# Reading Substitutions in a Minibinder

The target is D-alanyl-D-alanine carboxypeptidase from Hyphomicrobiales.

Target sequence: MPNRSTRLLRFPKPISLMLSLVLSTCIASTQALANPKIVVDVRSGRVISHQDAFRKWYPASLTKLMTIYVTFKAIKSGKVAMDTPVVFSKKAADQPPSKLFLKPGSSMTLDAALKILMVKSANDVAVAVAETVGGSNDQFVAMMNAQAQQLGMRSSRFVNPHGLPGQGQYTTARDLAVLTLQLKRDFPEYQSYFSLEGVTTGAKEYPNFNMLIGRFDGADGMKTGFICASGFNQVSSATRNGRSVISVVLGSDSLGGRADDSAELLQAGLTAPANEGVPLASLAPYGPDQDQVVDISAQICNPKAAKVRSEGRDDAGRMVLHSPYVHEMTRPPQFTFAGVVPVVEPEKPAKGAKGQPASVPVPIPRPAAL

Starting binder sequence: MEKTPKEKLVKLLNIIEEKGAENVSDEILDSAFHLYFEYIKPKGVKLSKKQQKAYDRLYEKLKKGEIDVDLD

Folding the sequences together gives this model.
């Protein structure tokens, strides 16, 4: 064929038109429908279902699952302990939201930091933990990437401990499933960090972003994430009658949508045969160009989309969930204490939270005697 | 992409300034903060003086606890 066949426009009109329409439709449909998902049985390590599981994606705050993995490993080895002070540097305090807005020199225990990290998704806490455990942010990131390699997360790279965008940061649904499976296997004694309904610093209460905790039967983890480029991400787990499953959803289009999608996957996983899929470690890569990181910010962070998502709330401002497997909580969430030791000189009284109490938030140190 | 991240942020800031930050949903606030931290600040994109002041006012409200949104 002469040089013009590169666009297939040299064929007779009917053939070129049909081929162009089919190719355009397939390409557009494939790119517009990328929505990575995977479900894994924890005990067997077998894949129950998967879709787009090897598409490179921005992890957002799912990065913090690796941060806590590396930290748990450091605790188990005796490098640090749950009562190790986490002191906020200027670098930690300068991180963008989500964050606690603590001044440099503030501190908390590592235990408190990990609770806040999982529930509040605080970027300042993530950097403070990384500096405490790794000696510096950069050394901790090197530990994260070494850990990813050791786990066989070959399509993952981390450039920070929190998941805000950075050049060369990405993961896949398959790799996040590998990480999450290993979190459950290596650290069974620490699984309660992933199932907290909320945390309190004494002055302020933070509900868990994971809407399934206390609302989906057996839900016990793990972490949510959001940036414009990734959309709404969630890694979830649930346990019923001694059986545990993990789900990963990347790129949902709303806060409620990621919860609904996760509930559907967890329910399907809990009712599927445990021992019929391939081992997760043996799942062969598939799909289009694995070097491109998918960016869906145009679909997620535009004014019209943000307004439509806002209209998915009831008259009380609560998120409307549509999954038949999600129920209302019949009681207020329980908030676990995560104490903060402030810098001695308070700035000025903060205003009360929209939801609850801190009308005068005074960060009061709580004695370790509790 | 027809609109730039800057144009999208400006439209969200206008909504927030018109209605008041405490009267808009978390979804609108989340989008505004994330557009700024993902595409404006780190890429050196310049906002107008008026637009930067509008963003700075919003950020100060978040810092002071005058709006209470959990940025996921």
């Amino acid at each position: 064929m002469p040089n013009r066949s590169t666009r297939l426009l040299r064929f007779p009109k009917p053939i070129s038109l049909m081929l162009s329409l089919v190719l355009s439709t397939c390409i557009a449909s494939t790119q517009a429908l990328a929505n990575p998902k995977i479900v894994v049985d924890v005990r067997s390590g077998r894949v129950i279902s998967h879709q787009d599981a090897f598409r490179k994606w921005y992890p957002a705050s799912l990065t913090k699952l690796m941060t806590i993995y590396v930290t748990f490993k450091a605790i188990k080895s005796g490098k640090v302990a749950m009562d190790t002070p986490v002191v906020f540097s200027k670098k930690a305090a300068d991180q963008p939201p989500s964050k606690l807005f603590l001044k440099p020199g503030s501190s908390m225990t590592l235990d408190a930091a990990l609770k806040i990290l999982m529930v509040k998704s605080a970027n300042d806490v993530a950097v403070a933990v990384a500096e405490t455990v790794g000696g510096s942010n950069d050394q901790f990131v090197a530990m994260m990437n070494a850990q990813a390699q050791q786990l066989g997360m070959r399509s993952s790279r981390f450039v920070n401990p929190h998941g805000l965008p950075g050049q060369g940061q990405y993961t896949t649904a398959r790799d996040l499933a590998v990480l999450t499976l290993q979190l459950k296997r290596d650290f069974p004694e620490y699984q309660s960090y992933f199932s907290l309904e909320g945390v309190t610093t004494g002055a302020k209460e933070y509900p868990n972003f994971n809407m399934l905790i206390g609302r989906f039967d057996g839900a016990d983890g793990m972490k949510t994430g959001f940036i414009c480029a990734s959309g709404f991400n969630q890694v979830s787990s649930a346990t019923r009658n001694g059986r545990s499953v993990i789900s990963v959803v990347l790129g949902s289009d709303s806060l409620g949508g990621r919860a609904d999608d996760s509930a559907e996957l967890l329910q399907a996983g809990l009712t599927a045969p445990a021992n019929e899929g391939v081992p997760l470690a043996s799942l062969a890569p598939y799909g289009p160009d694995q070097d491109q990181v998918v960016d869906i910010s145009a679909q997620i962070c535009n004014p019209k989309a943000a307004k439509v998502r806002s209209e998915g709330r009831d008259d009380a401002g609560r998120m409307v969930l549509h999954s038949p497997y999600v129920h209302e909580m019949t009681r207020p969430p329980q908030f676990t204490f995560a104490g903060v030791v402030p810098v001695v000189e308070p700035e000025k009284p903060a205003k009360g939270a929209k939801g609850q109490p801190a009308s005068v938030p005074v960060p009061i140190p709580r004695p370790a005697a509790l | 992409m027809e609109k730039t991240p800057k144009e999208k942020l400006v439209k969200l800031l206008n909504i927030i300034e018109e209605k008041g930050a405490e009267n808009v949903s978390d979804e609108i606030l989340d989008s505004a903060f994330h557009l700024y931290f993902e595409y404006i600040k780190p890429k050196g994109v310049k906002l107008s003086k008026k637009q930067q002041k509008a963003y700075d006012r919003l950020y100060e409200k978040l810092k002071k606890g005058e709006i209470d949104v959990d940025l996921d």

All structures here are computed, and each outcome is predicted from a modeled interface rather than measured.

## 1. Position 63

Problem: What happens when the binder's Lys63, in helix 3, becomes Glu?

Solution: The variant scores level with the parent sequence, the best design so far, which stays unchanged. Both side chains rest against the target's Phe101, suggesting that charge matters little here.

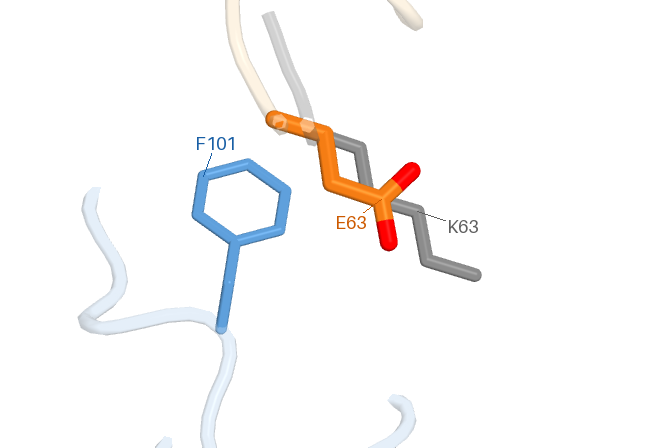
Lys63 to Glu beside target Phe101, with the old side chain gray, the new one orange and the target blue. The close-ups each come from a single predicted structure, whose polar contacts are dashed; some don't hold up in repeat predictions, and the text doesn't count them.

## 2. Positions 38 and 63

Problem: How does the binder fare with Glu38 to Ile in helix 2, plus Lys63 to Leu?

Solution: It scores far below the parent sequence and is dropped. Glu38 lies against target Pro165, Ile227 and Cys228 and hydrogen-bonds to the backbone of Cys228 and Ala229. An Ile side chain cannot make those bonds, a plausible cause, but the variant cannot be placed reliably, so its contacts are unknown.

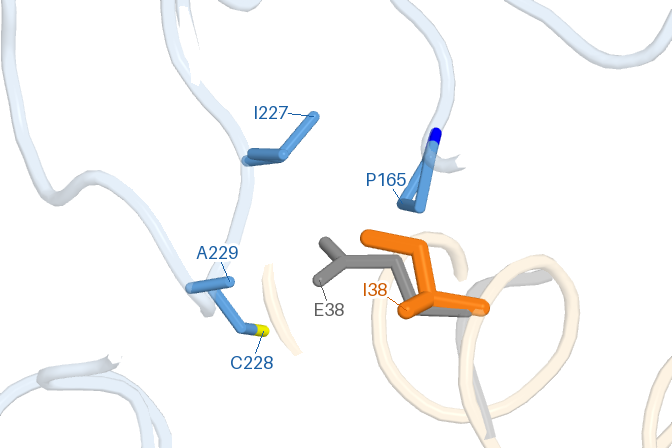
Glu38 to Ile, overlaid on the earlier design's pose, near target Pro165, Ile227, Cys228 and Ala229.

## 3. Position 27

Problem: What follows from Glu27 to Gly, early in the binder's helix 2?

Solution: The variant comes out ahead in the prediction and becomes the parent sequence. Glu27 touched target Leu255 and Arg309 and formed a salt bridge with Arg313. Gly instead hydrogen-bonds through its backbone to Arg309 and Ser310, while binder Asp30 gains a salt bridge to Arg309. In this sequence, removing the side chain may help the two helices settle together.

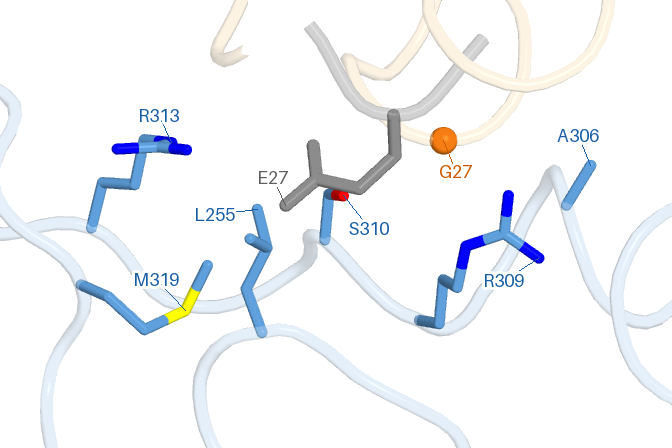
Glu27 to Gly near target Leu255, Arg309, Ser310 and Arg313.

## 4. Positions 11 and 72

Problem: How do Lys11 to Glu in helix 1 and Asp72 to Glu at the binder's C-terminus perform together?

Solution: The pair scores above the parent sequence, and both carry forward. Position 11 still touches target Pro303. Glu72 keeps the hydrogen bond to target Thr224 and the salt bridge to Arg258, and now bonds to Ser121 and the Gly225 backbone, giving up a backbone bond to Phe226. Its longer reach may help, though neither substitution is tested alone.

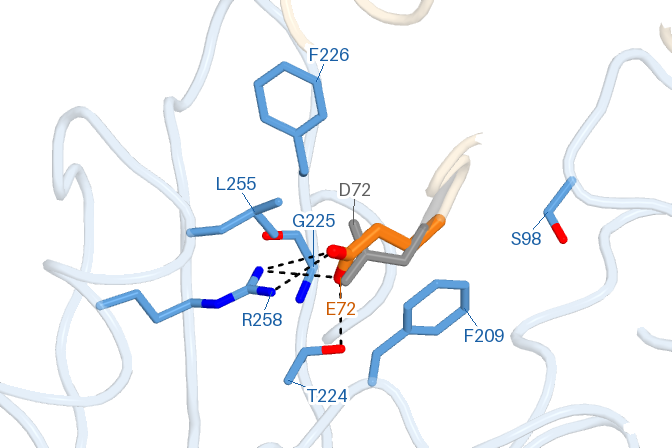
Asp72 to Glu among target Phe209, Thr224, Gly225 and Arg258.

## 5. Positions 38 and 63

Problem: What if the binder takes Glu38 to Asp along with Lys63 to Ile?

Solution: This variant falls far behind in the prediction, and neither substitution stays. Ile63 still meets target Phe101, but Asp38 lacks the hydrogen bonds to the backbone of target Cys228 and Ala229. Asp has the same charge with one methylene less, so reach appears important at position 38.

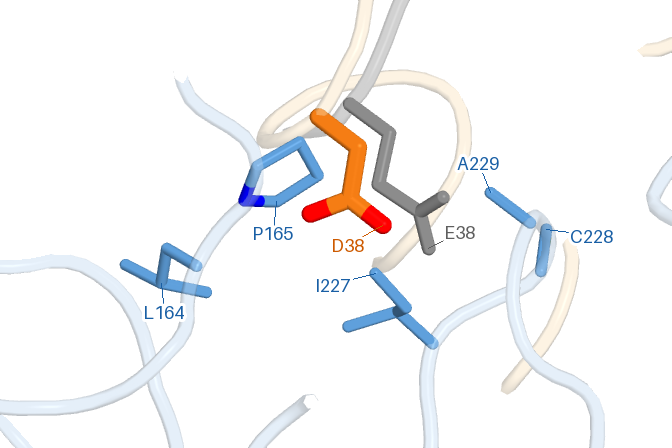
Glu38 to Asp beside target Pro165, Ile227, Cys228 and Ala229.

## 6. Positions 27 and 39

Problem: Where do Gly27 to Phe and Tyr39 to Lys, at opposite ends of helix 2, leave the binder?

Solution: It scores below the parent sequence, which is retained. Phe27 touches target Ile300, Ala305, Ala306 and Arg309 but loses the backbone bond to Ser310. Lys39 trades hydrogen bonds with target Asp295 and Ser297 for a salt bridge to Asp295. Either exchange could be responsible.

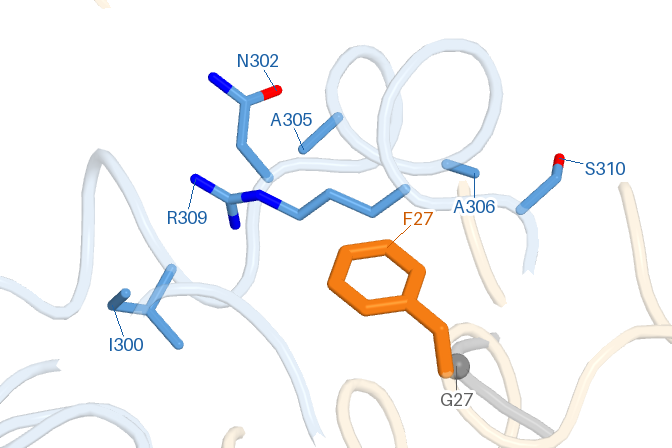
Gly27 to Phe near target Ile300, Ala305, Ala306, Arg309 and Ser310.

## 7. Positions 12 and 15

Problem: What is the effect of Leu12 to Lys with Ile15 to Val in the binder's helix 1?

Solution: The variant scores far below the parent sequence and is set aside. Leu12 sat against target Pro303, which Lys only grazes, and Val15 loses a faint contact with target Lys307. Adding a charge and trimming a nonpolar side chain may weaken this patch or the binder's own packing.

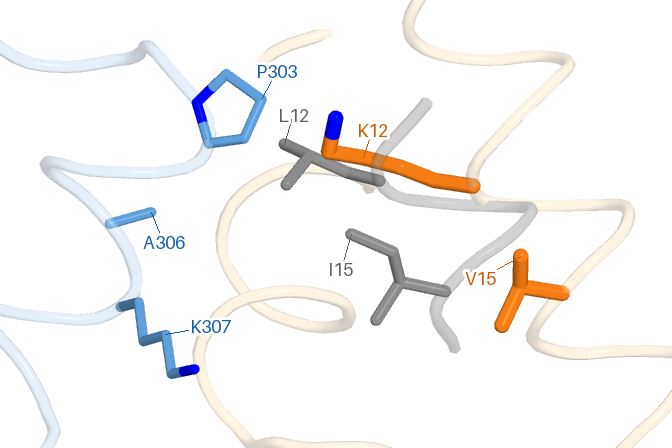
Leu12 to Lys and Ile15 to Val near target Pro303, Ala306 and Lys307.

## 8. Position 31

Problem: How does Ser31 to Phe, within the binder's helix 2, compare?

Solution: It comes out behind in the prediction, so Ser stays. Ser31 touches target Cys301 and hydrogen-bonds to Arg309. Phe reaches further, to Phe226, Ile300, Ala305 and Ala306, but forfeits that bond. The site seems to suit a small polar residue, and the ring may crowd it.

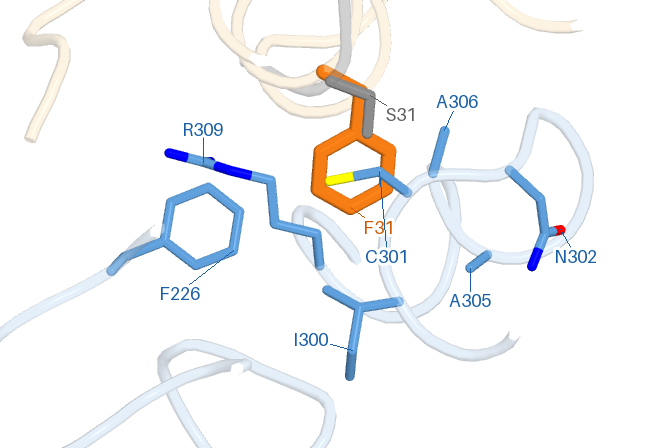
Ser31 to Phe among target Phe226, Ile300, Cys301 and Arg309.

## 9. Position 26

Problem: What does Asp26 to Lys do at the start of the binder's helix 2?

Solution: The variant scores about even, leaving the parent sequence in place. A salt bridge with target Arg313 gives way to contact between like charges, and a backbone bond to Ser310 disappears. The contacts do not explain why this is tolerated.

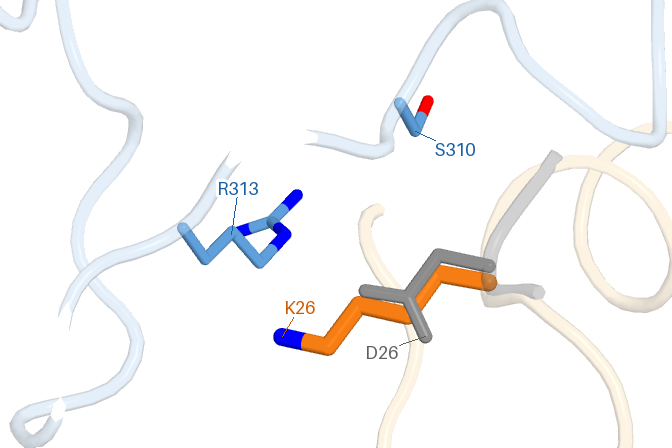
Asp26 to Lys beside target Ser310 and Arg313.

## 10. Positions 8 and 30

Problem: How does the binder respond to Lys8 to Asn in helix 1 and Asp30 to Glu in helix 2?

Solution: It comes out ahead in the prediction, and both substitutions join the parent sequence. Position 8 shifts from target Pro303 to Asn302. Glu30 keeps the salt bridge to target Arg309 and the contact with Phe226, adding Phe232. Elsewhere, binder Glu2 gains a hydrogen bond to target Gln299 and binder Asp70 pairs with target Lys120, while bonds to the target backbone at Ala306 and Lys307 vanish. No single change can take the credit.

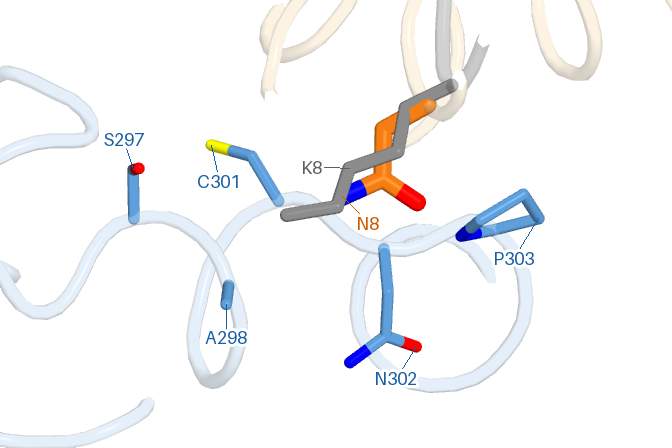
Lys8 to Asn near target Asn302 and Pro303.

## 11. Position 30

Problem: What comes of Glu30 to Thr in the binder?

Solution: The two score about the same, and Glu remains. Thr loses contact with target Phe226 and Phe232 but hydrogen-bonds to Arg309. A polar link to that arginine may be enough, making the Phe232 contact a doubtful explanation for the previous gain.

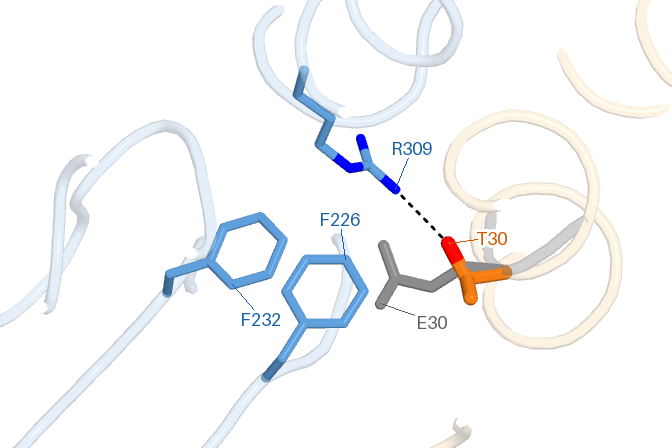
Glu30 to Thr beside target Phe226, Phe232 and Arg309.

## 12. Position 59

Problem: How does Tyr59 to Phe fare in the binder's helix 3?

Solution: The prediction is essentially a tie, so the parent sequence stands. Both rings lie against target Pro97 and Phe101, suggesting that the hydroxyl adds little.

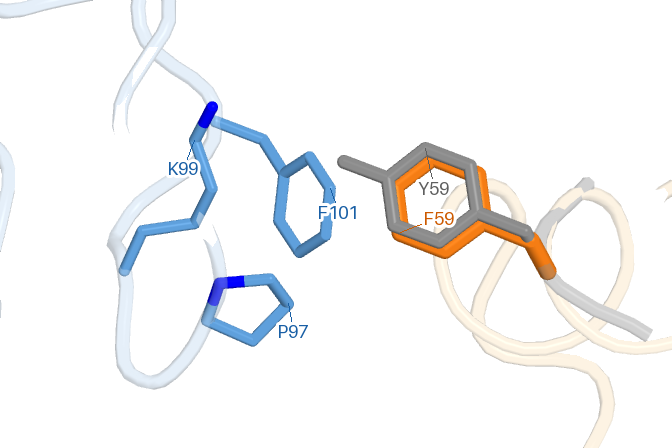
Tyr59 to Phe near target Pro97, Lys99 and Phe101.

## 13. Positions 12 and 31

Problem: What happens when the binder combines Leu12 to Ile with Ser31 to Trp?

Solution: The combination scores below the parent sequence and is discarded. Ile12 preserves the contact with target Pro303. Trp31 spreads across the target but loses the hydrogen bond to Arg309, while binder Asp26 loses its salt bridge and Gly27 its backbone bonds to the target. Given the Phe31 result, bulk at position 31 is the likelier cause.

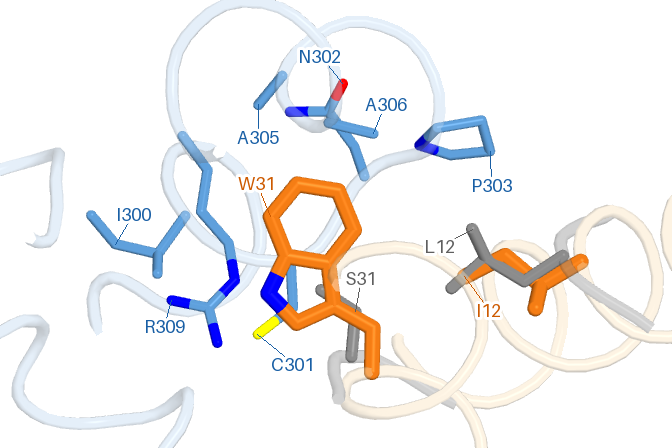
Ser31 to Trp and Leu12 to Ile near target Cys301, Pro303 and Arg309.

## 14. Positions 63 and 70

Problem: What about Lys63 to Phe together with Asp70 to Met in the binder's tail?

Solution: This variant scores on a par with the parent sequence and is not adopted. Phe63 maintains contact with target Phe101. Met70 gives up the salt bridge to target Lys120, keeps Phe209 and adds Pro207, so nonpolar contact may offset the lost charge pair.

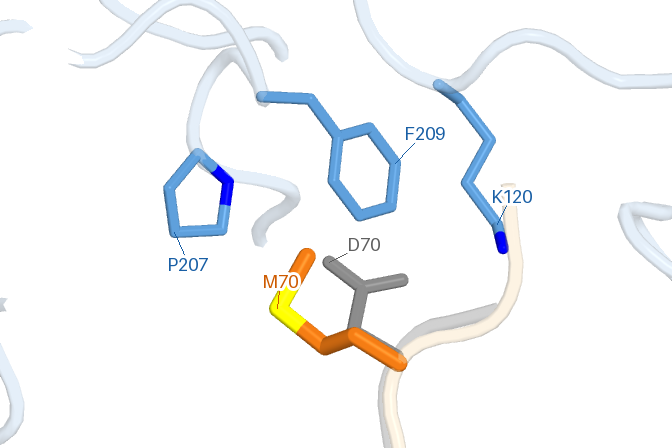
Asp70 to Met beside target Lys120, Pro207 and Phe209.

## 15. Positions 27 and 63

Problem: How does the binder do with Gly27 to Glu, restoring the starting residue, plus Lys63 to Glu?

Solution: It comes out roughly level in the prediction, and the parent sequence is kept. Glu27 exchanges backbone bonds to target Arg309 and Ser310 for a salt bridge to Arg313, while binder Asp26 and Glu30 lose their salt bridges. Gly's earlier advantage therefore seems to depend on the surrounding sequence.

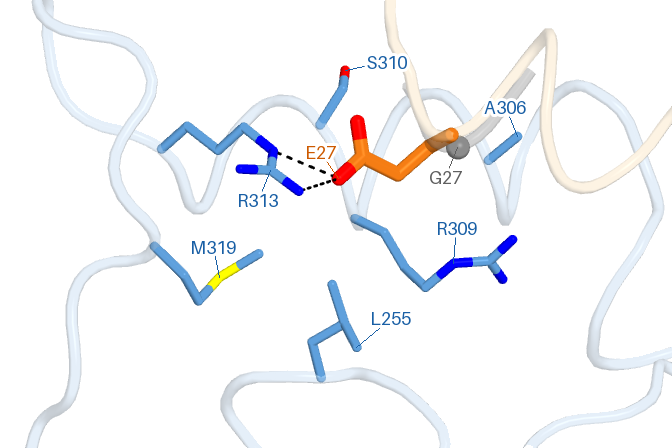
Gly27 to Glu near target Ala306, Arg309, Ser310 and Arg313.

## What the predictions favor

The best design carries Lys8 to Asn, Lys11 to Glu, Glu27 to Gly, Asp30 to Glu and Asp72 to Glu, and scores far above the start in predicted binding.

Final sequence: MEKTPKENLVELLNIIEEKGAENVSDGILESAFHLYFEYIKPKGVKLSKKQQKAYDRLYEKLKKGEIDVDLE

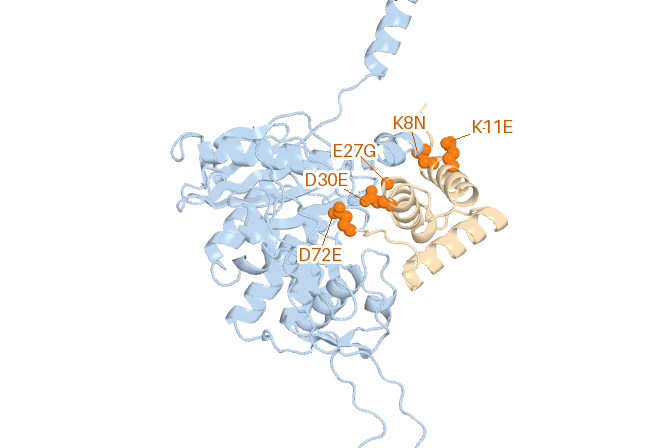
The final complex, with the target pale blue, the binder pale orange and side chains that differ from the start as orange spheres.

The predictions favor an interface centered on the binder's helix 2. Position 38 appears to need Glu, long enough to reach the backbone of target Cys228 and Ala229. Binder position 31 favors a small polar residue facing target Arg309, and position 30 accepts Glu or Thr toward the same arginine. Gly at 27 helps in one setting and ties with Glu in another. Binder His34, Leu35 and Phe37 also contact the target but are untested.

On the flanks, the favored binder has a nonpolar Leu12 against target Pro303, an aromatic ring at 59 against target Pro97 and Phe101, and an acidic residue at 72 reaching target Thr224 and Arg258. Binder positions 26, 63 and 70 look more forgiving.

The predictions argue against large aromatic rings at 31 and, on the evidence of paired substitutions, against shorter or nonpolar residues at 38, Lys12 with Val15, and Phe27 with Lys39.